The target is a phage associated protein from Acetobacter.

Target sequence: MRQTIPASAPTALVPLATLDDLKADLAITDTSQDSRLNGILLEASSMALAFIGRAIMRADWRDLITVAPGQSPHSLVLGRWPVVAIKALSVAQELWSADQLKSLNTDPDAGLIYPPDSSMTLWPPGEYVITYTAGYAAPGGNDPVTVPPDIQRAVRQVANSLWNSTGRDVLLKSETEQGVGSASWSSSAPGLGGMPQSSADLLIRYRRKGPR

Starting binder sequence: DVHFSFEELRRIMRAAARALGASEAHFERAMFELRDIYDFDAAQGLTEEDVDDLIRIGKHFLRKR

Structure prediction before any mutation:
């Protein structure tokens, strides 16, 4: 059994892609629309996060993991990934030393923690408390960006779609609905919440509940 | 809790391996690692979250070399 709780203040919504990259996609070279484009970028970022449906942005977390009597797993599964750092681990309220923490092996992208190589092959029964940093660093912060390029592209695609619906493209869609041409802005597939299918295709692998 | 066996996990992972173009050897190595994440021999009452984690982690193993 695992319970994951915040170990830091809530993360504010920030853009998951850069304004410069969005402007390049839209072929906009001046700064007259920057405020509006930033708003759209933030909205697109929110839509992408909602579609993914889990906390992916870098934060500190605390996991409470119970390994029941009779269980002996090879790994502990953290509730947030990718893992950046294990800050503390305790079992039965006994805190592990820095040397014990250094001996852990992880699979950061999967959120897995393996026992120390030299003394354990399986996690013994017990109540584990693990404090750790996990998640992606967004553009514009103090850390190097780690938001994957496909998430960034999905966000820019959503932003492009939102931008095209702000006035100029409403007239084009009206002409298409009056039978002027075959090209149209198709509605989203059911369950996409207005998100383009191409963006959903890029983001679906980041959901906890993926395709089966 | 849900009904979910290692055999069902294997079936799902074989379909994923085919879609990803993973070799049979790579698939078998991924399944070997997956079996150790949860103690399937002792485990009862997997949650939906547990099943989702296993499938996600399995796909991750299939993508690794």
């Amino acid at each position: 059994m695992r319970q994951t709780i915040p170990a830091s203040a809530p993360t504010a919504l920030v853009p998951l892609a850069t304004l410069d990259d969005l402007k390049a996609d839209l072929a906009i070279t001046d700064t007259s629309q920057d405020s509006r484009l930033n708003g759209i970028l933030l909205e697109a970022s929110s839509m992408a996060l909602a579609f993914i449906g889990r906390a992916i942005m870098r934060a500190d977390w605390r996991d409470l993991i119970t390994v029941a009597p009779g269980q002996s797993p090879h790994s502990l599964v953290l509730g947030r990934w990718p893992v950046v750092a294990i800050k503390a681990l305790s079992v039965a309220q006994e805190l592990w030393s820095a040397d014990q923490l250094k001996s852990l092996n992880t699979d950061p992208d999967a959120g897995l923690i393996y026992p120390p190589d030299s003394s354990m092959t399986l996690w013994p029964p017990g109540e584990y408390v693990i404090t750790y940093t996990a998640g992606y660093a967004a553009p514009g912060g103090n850390d190097p960006v780690t938001v994957p390029p496909d998430i960034q592209r999905a966000v820019r695609q959503v932003a492009n779609s939102l931008w095209n619906s702000t006035g100029r493209d409403v007239l084009l869609k009206s002409e298409t609905e009056q039978g002027v041409g075959s090209a149209s802005w198709s509605s989203s597939a059911p369950g996409l919440g207005g998100m383009p299918q191409s963006s959903a295709d890029l983001l679906i692998r980041y959901r906890r509940k993926g395709p089966r | 809790d849900v009904h979910f066996s290692f055999e069902e996990l294997r079936r799902i992972m074989r379909a994923a391996a085919r879609a990803l173009g993973a070799s049979e050897a790579h698939f078998e190595r991924a399944m070997f690692e997956l079996r150790d994440i949860y103690d399937f021999d002792a485990a009862q009452g997997l949650t939906e979250e547990d099943v989702d984690d296993l499938i996600r982690i399995g796909k991750h193993f299939l993508r690794k070399r």

All structures and outcomes described here are computed predictions of the binding interface, not measurements.

What happens when the binder takes A43L in helix 2, with R56Y and H60Y in helix 3? The modelled interaction gets much weaker, and the starting design remains the incumbent. Binder A43 had no lasting contact, but R56 lay against target W81 and hydrogen-bonded to the backbone of A110, while H60 engaged target D107, D109 and A110. Tyrosines may suit this partly acidic patch poorly, but the variant cannot be placed reliably and no single substitution can be blamed.

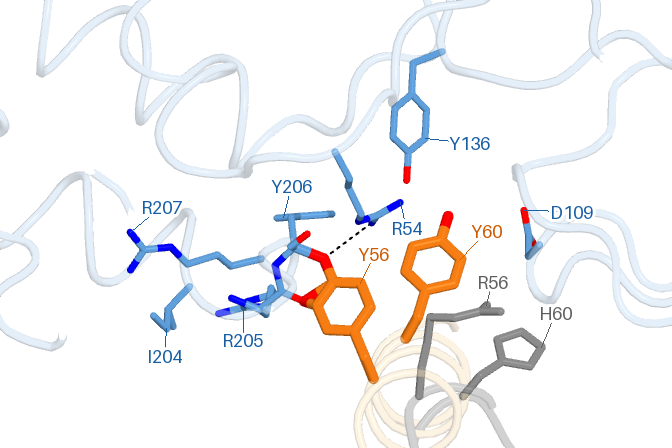
R56Y and H60Y near target R54, D109, Y136 and R205, with old side chains in gray, new ones in orange and target residues in blue. Dashes in these pictures mark polar contacts in a single prediction; the text counts only contacts that most of the models share.

How does the binder fare with I37S and Y38N in helix 2, plus E49I in helix 3? It is predicted to bind far worse. Binder E49 formed salt bridges with target R2 and R208, which isoleucine cannot do, and the light contacts of I37 and Y38 around target V77 also vanish. The binder shifts, and although its D50 reaches both arginines, this apparently does not compensate.

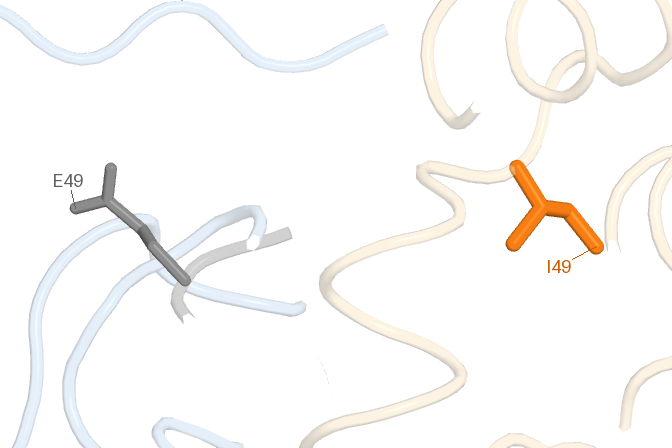
E49I with the two binders superimposed and no target residue near enough to be drawn.

What does D52S, in helix 3, do alone? The modelled interaction gets weaker. Binder D52 rested against target R208 and K209 and paired with R212. Serine keeps the R208 contact and hydrogen-bonds to the K209 backbone, but has no charge for the salt bridge. That loss may be the cost, along with nearby binder I55 and K59 losing their holds on target R212 and P211.

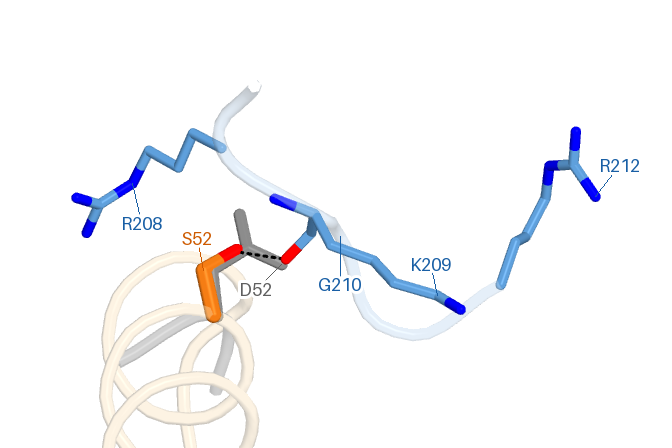
D52S with target R208, K209, G210 and R212.

And F61Q, late in helix 3? This variant is predicted to bind much worse. The ring of binder F61 sat against target L112, whereas glutamine only grazes D107, and neighbouring binder H60 loses its packing against that aspartate. A polar amide is probably poor cover for a hydrophobic leucine.

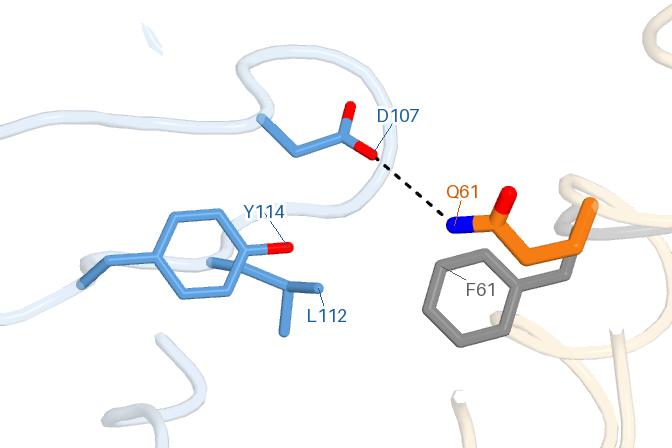
F61Q with target D107, L112 and Y114.

What comes of placing an aromatic ring in helix 3 with D52Y? The modelled interaction weakens. Tyrosine stretches along target R208 to P211 but gives up the salt bridge to R212, and binder D53 loses its own to target R208. In the starting design, added surface here seems not to replace charge pairing.

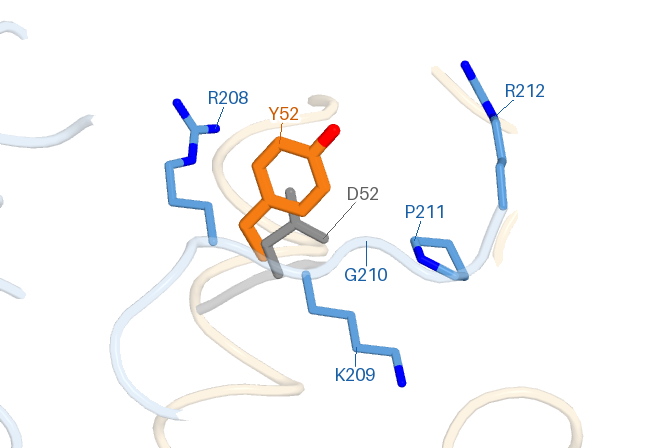
D52Y with target R208 through R212.

Suppose D36E in helix 2 is combined with E49R and D52G in helix 3? Predicted binding is far worse. Binder E36 still touches target H74 and adds a hydrogen bond between their backbones. However, binder R49 puts a positive charge beside target R2 and R208, where salt bridges used to be, despite bonding to the R2 backbone. Glycine at 52 merely brushes target K209. Stripping acids from this basic region is the likely problem, though the effects are not separated.

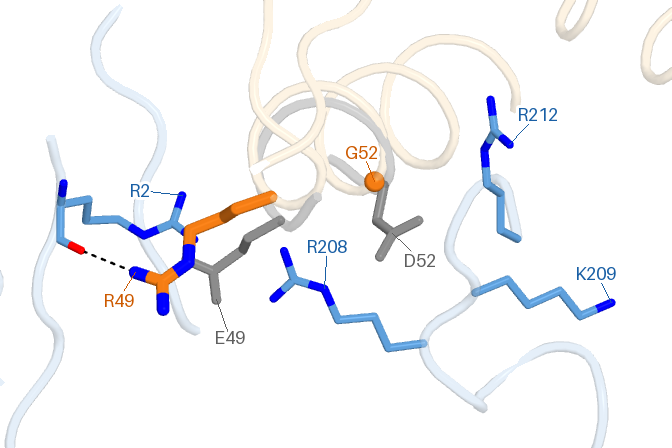
E49R and D52G with target R2, R208, K209 and R212.

What about D39P, in helix 2? The modelled interaction is essentially unchanged, and the starting design stays in place. Binder D39 hydrogen-bonded to the backbone of target S72; proline instead leans on Q71, while binder Y38 settles against target V77. The original bond appears replaceable, even by a residue that often disturbs helices.

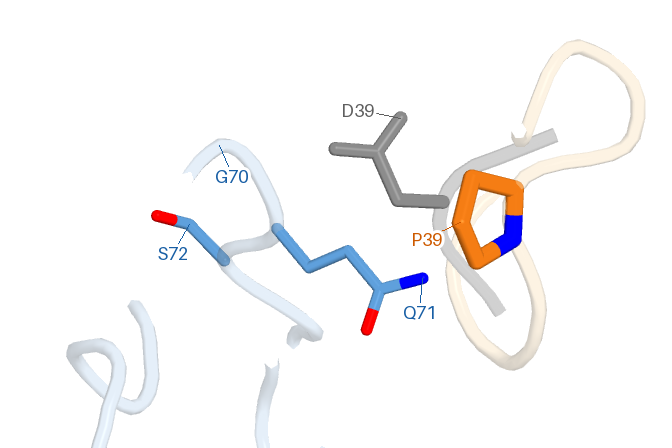
D39P with target G70, Q71 and S72.

How does F40H in helix 2 work together with D52S and K59R in helix 3? The variant is predicted to bind better and becomes the incumbent, with all three substitutions carried forward. Binder F40 had no stable partner, whereas histidine hydrogen-bonds to target Q71 and meets P73. Binder D36 and Q44 also gain bonds to the backbones of target H74 and M1. In helix 3, S52 trades the salt bridge with target R212 for a bond to the K209 backbone, and R59 lacks the bond K59 made to target P211. Since D52S alone was unfavorable, the new contacts along helix 2 are a plausible source of the gain.

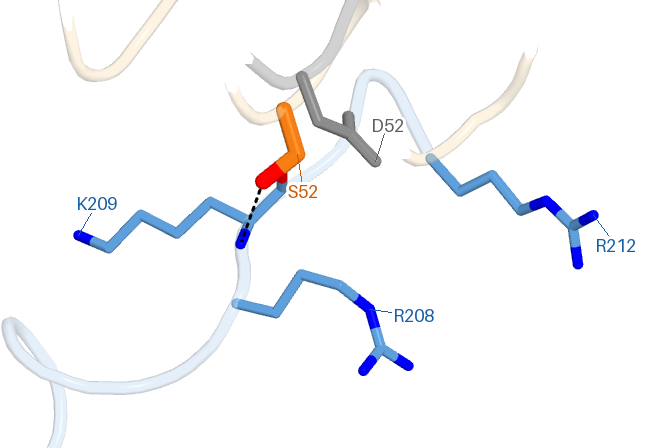
D52S with target R208, K209 and R212.

What follows from D41M, in helix 2? The modelled interaction gets stronger, and this variant takes over as the incumbent. Binder D41 made no persistent contact, but methionine reaches target V77, and a long, flexible nonpolar chain plausibly suits that valine better than a charged one. Binder H40 also gains a hydrogen bond to the backbone of target T66, and the salt bridge to target R2 passes from binder E49 to D50.

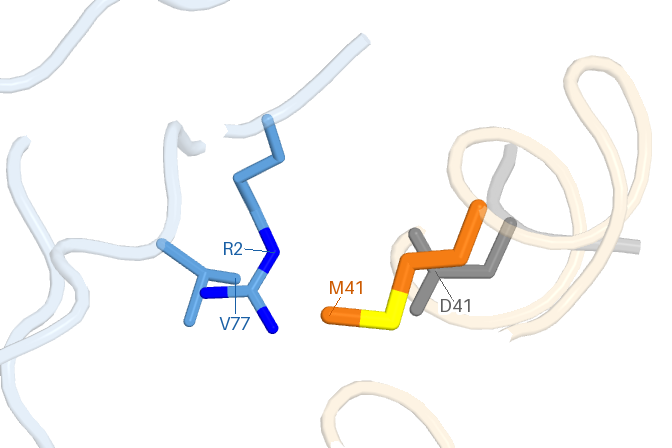
D41M with target R2 and V77.

What is the effect of E49K, in helix 3? Predicted binding becomes much worse. Binder E49 lay against target R208 and formed a salt bridge with it. No dependable placement emerges for the variant, so its contacts are unknown, but repulsion between lysine and the target's arginines is a reasonable inference. It also fits the earlier variants containing E49I and E49R.

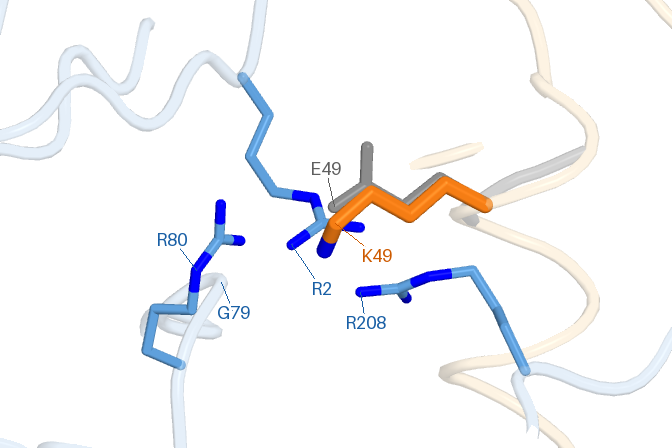
E49K overlaid on the incumbent's pose, with target R2, G79, R80 and R208.

Where does D36E in helix 2 lead when joined by R56E and F61V in helix 3? The modelled interaction gets weaker. Binder E56 stays against target W81 and finds salt bridges with target R54 and K209, but drops the hydrogen bond to the A110 backbone. Binder V61 no longer reaches target L112, and E36 keeps its packing against target H74 while losing the backbone bond and P73. The new charge pairs apparently fail to offset these losses.

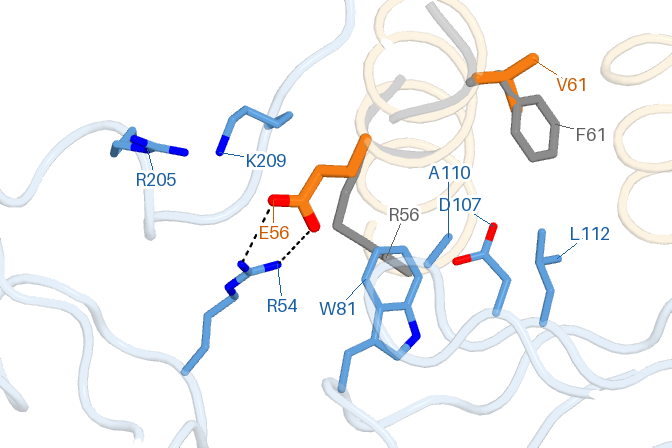
R56E and F61V with target R54, W81, A110, L112 and K209.

What if R59K restores the original lysine in helix 3? The variant is predicted to bind about as well, and the incumbent keeps R59. That arginine only skimmed target K209, and lysine has no regular partner. This suggests K59R contributed little to the earlier gain, leaving F40H as the likelier contributor, although it is not tested alone.

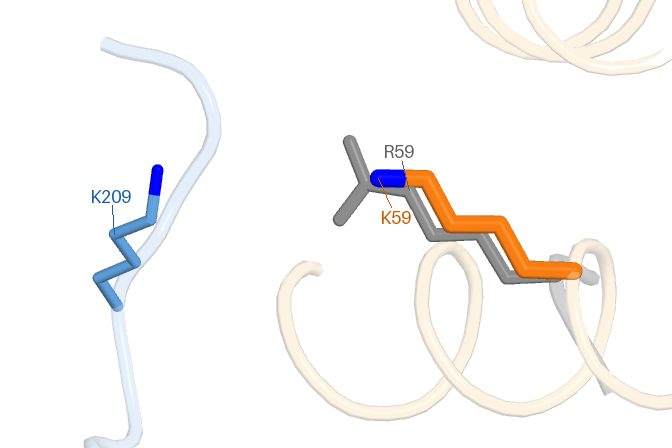
R59K with target K209.

How does the larger ring of F61W fare in helix 3? It is predicted to bind worse. Tryptophan retains the contact with target L112 and adds a hydrogen bond to D107, so the local contacts do not explain the result. Its bulk may nudge the binder: H40 loses its bond to target T66 and D36 leaves target P73, although other contacts form.

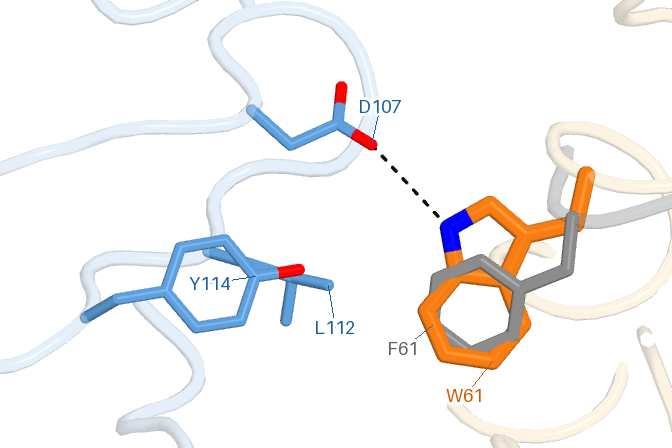
F61W with target D107, L112 and Y114.

What do H40S in helix 2 and V51I and S52Q in helix 3 do together? They weaken the modelled interaction. Binder S40 still touches target P73 but lacks histidine's bond to the T66 backbone, perhaps because it is too short. Binder Q52 rests against target K209 without serine's backbone bond, and I51 loses a faint contact with target P211. The missing hydrogen bonds could account for the decline, but none is isolated.

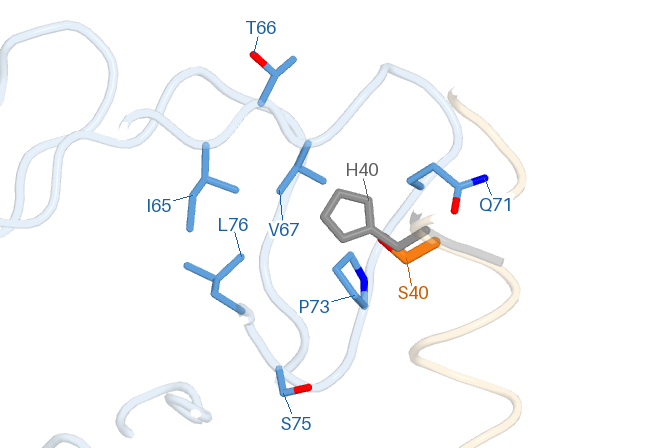
H40S with target T66, V67, Q71 and P73.

How about E8D in helix 1, with D50S and H60N in helix 3? The modelled interaction is far weaker. Binder E8 was only marginally in contact with target R212, but D50 paired with target R2, and H60 hydrogen-bonded to target D107 while nestling against D109 and A110. Serine lacks the charge and asparagine the ring, so these are the likelier causes, though the variant's position is too uncertain to tell.

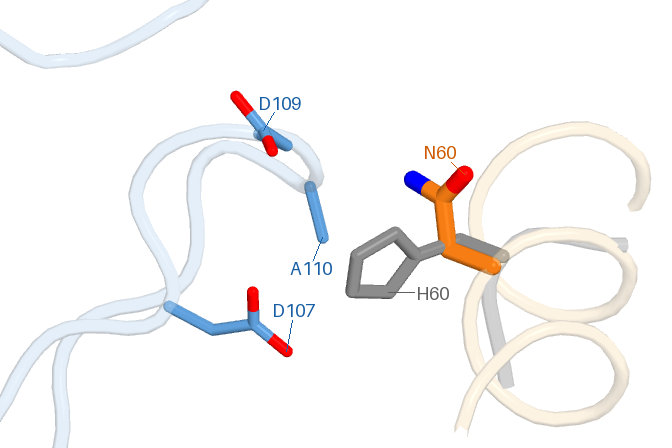
H60N overlaid on the incumbent's pose, with target D107, D109 and A110.

What does shortening a helix 3 side chain with E49D do? The modelled interaction holds roughly steady, and the incumbent keeps E49. Aspartate preserves both the packing and the salt bridge with target R208. Nearby, binder S52 loses its bond to the target backbone while R59 gains one. Set beside E49K, this suggests that charge matters more than length here.

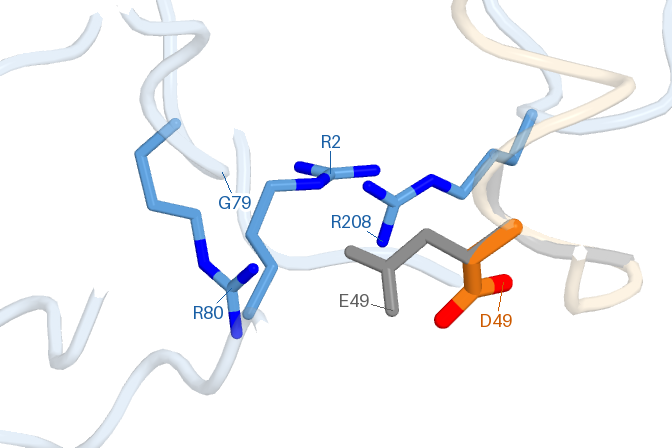
E49D with target R2, G79, R80 and R208.

What results from M41V in helix 2, with D53W and R56F in helix 3? The variant is predicted to bind far worse and is not kept. Binder V41 falls short of target V77. Binder W53 touches target V77, W81 and G210 but forfeits the salt bridges to R2 and R208, while F56 meets target R208 instead of W81 and A110. Binder H40 and Q44 also lose bonds to the target backbone. Aromatic bulk seems a poor exchange for these polar links, though blame cannot be divided among the substitutions.

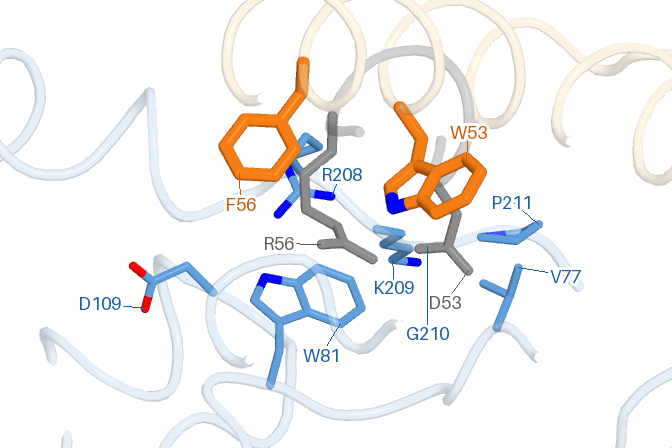
D53W and R56F with target V77, W81, D109 and R208 through P211.

The best design overall is the incumbent carrying F40H, D41M, D52S and K59R. It is predicted to bind far better than the starting design, and its interface is modelled with confidence.

Final binder sequence: DVHFSFEELRRIMRAAARALGASEAHFERAMFELRDIYDHMAAQGLTEEDVSDLIRIGRHFLRKR

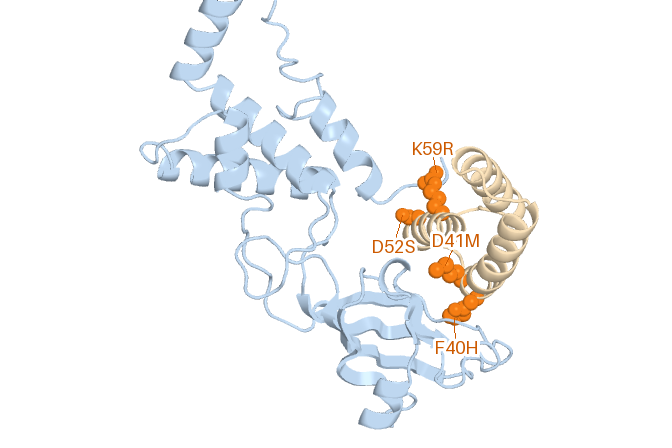
The whole final complex, with the target in pale blue, the binder in pale orange and side chains that differ from the start as orange spheres.

The predictions favor a binder that meets this target with helices 2 and 3. Facing target R2 and R208, they favor acidic side chains at binder positions 49, 50 and 53. The evidence is clearest at 49, where glutamate and aspartate both serve and a positive charge is best avoided. Around target V77 and L112, they favor nonpolar cover from binder I37, M41, I57 and F61. Methionine at 41 improves on aspartate, and phenylalanine at 61 outperforms both polar glutamine and bulkier tryptophan.

Hydrogen bonds complete the modelled interface. Binder D36, H40 and Q44 reach the target backbone at H74, T66 and M1, R56 lies against target W81 and bonds to A110, and H60 and K64 engage target D107. Every variant replacing H40, R56 or H60 is predicted to bind worse, though always with other substitutions present. Position 52 depends on context: serine is unfavorable alone but belongs to the best design. Positions 39 and 59 tolerate the changes tried. Overall, the predictions favor giving idle positions a suitable target partner, and avoiding large aromatic rings in place of established salt bridges and hydrogen bonds.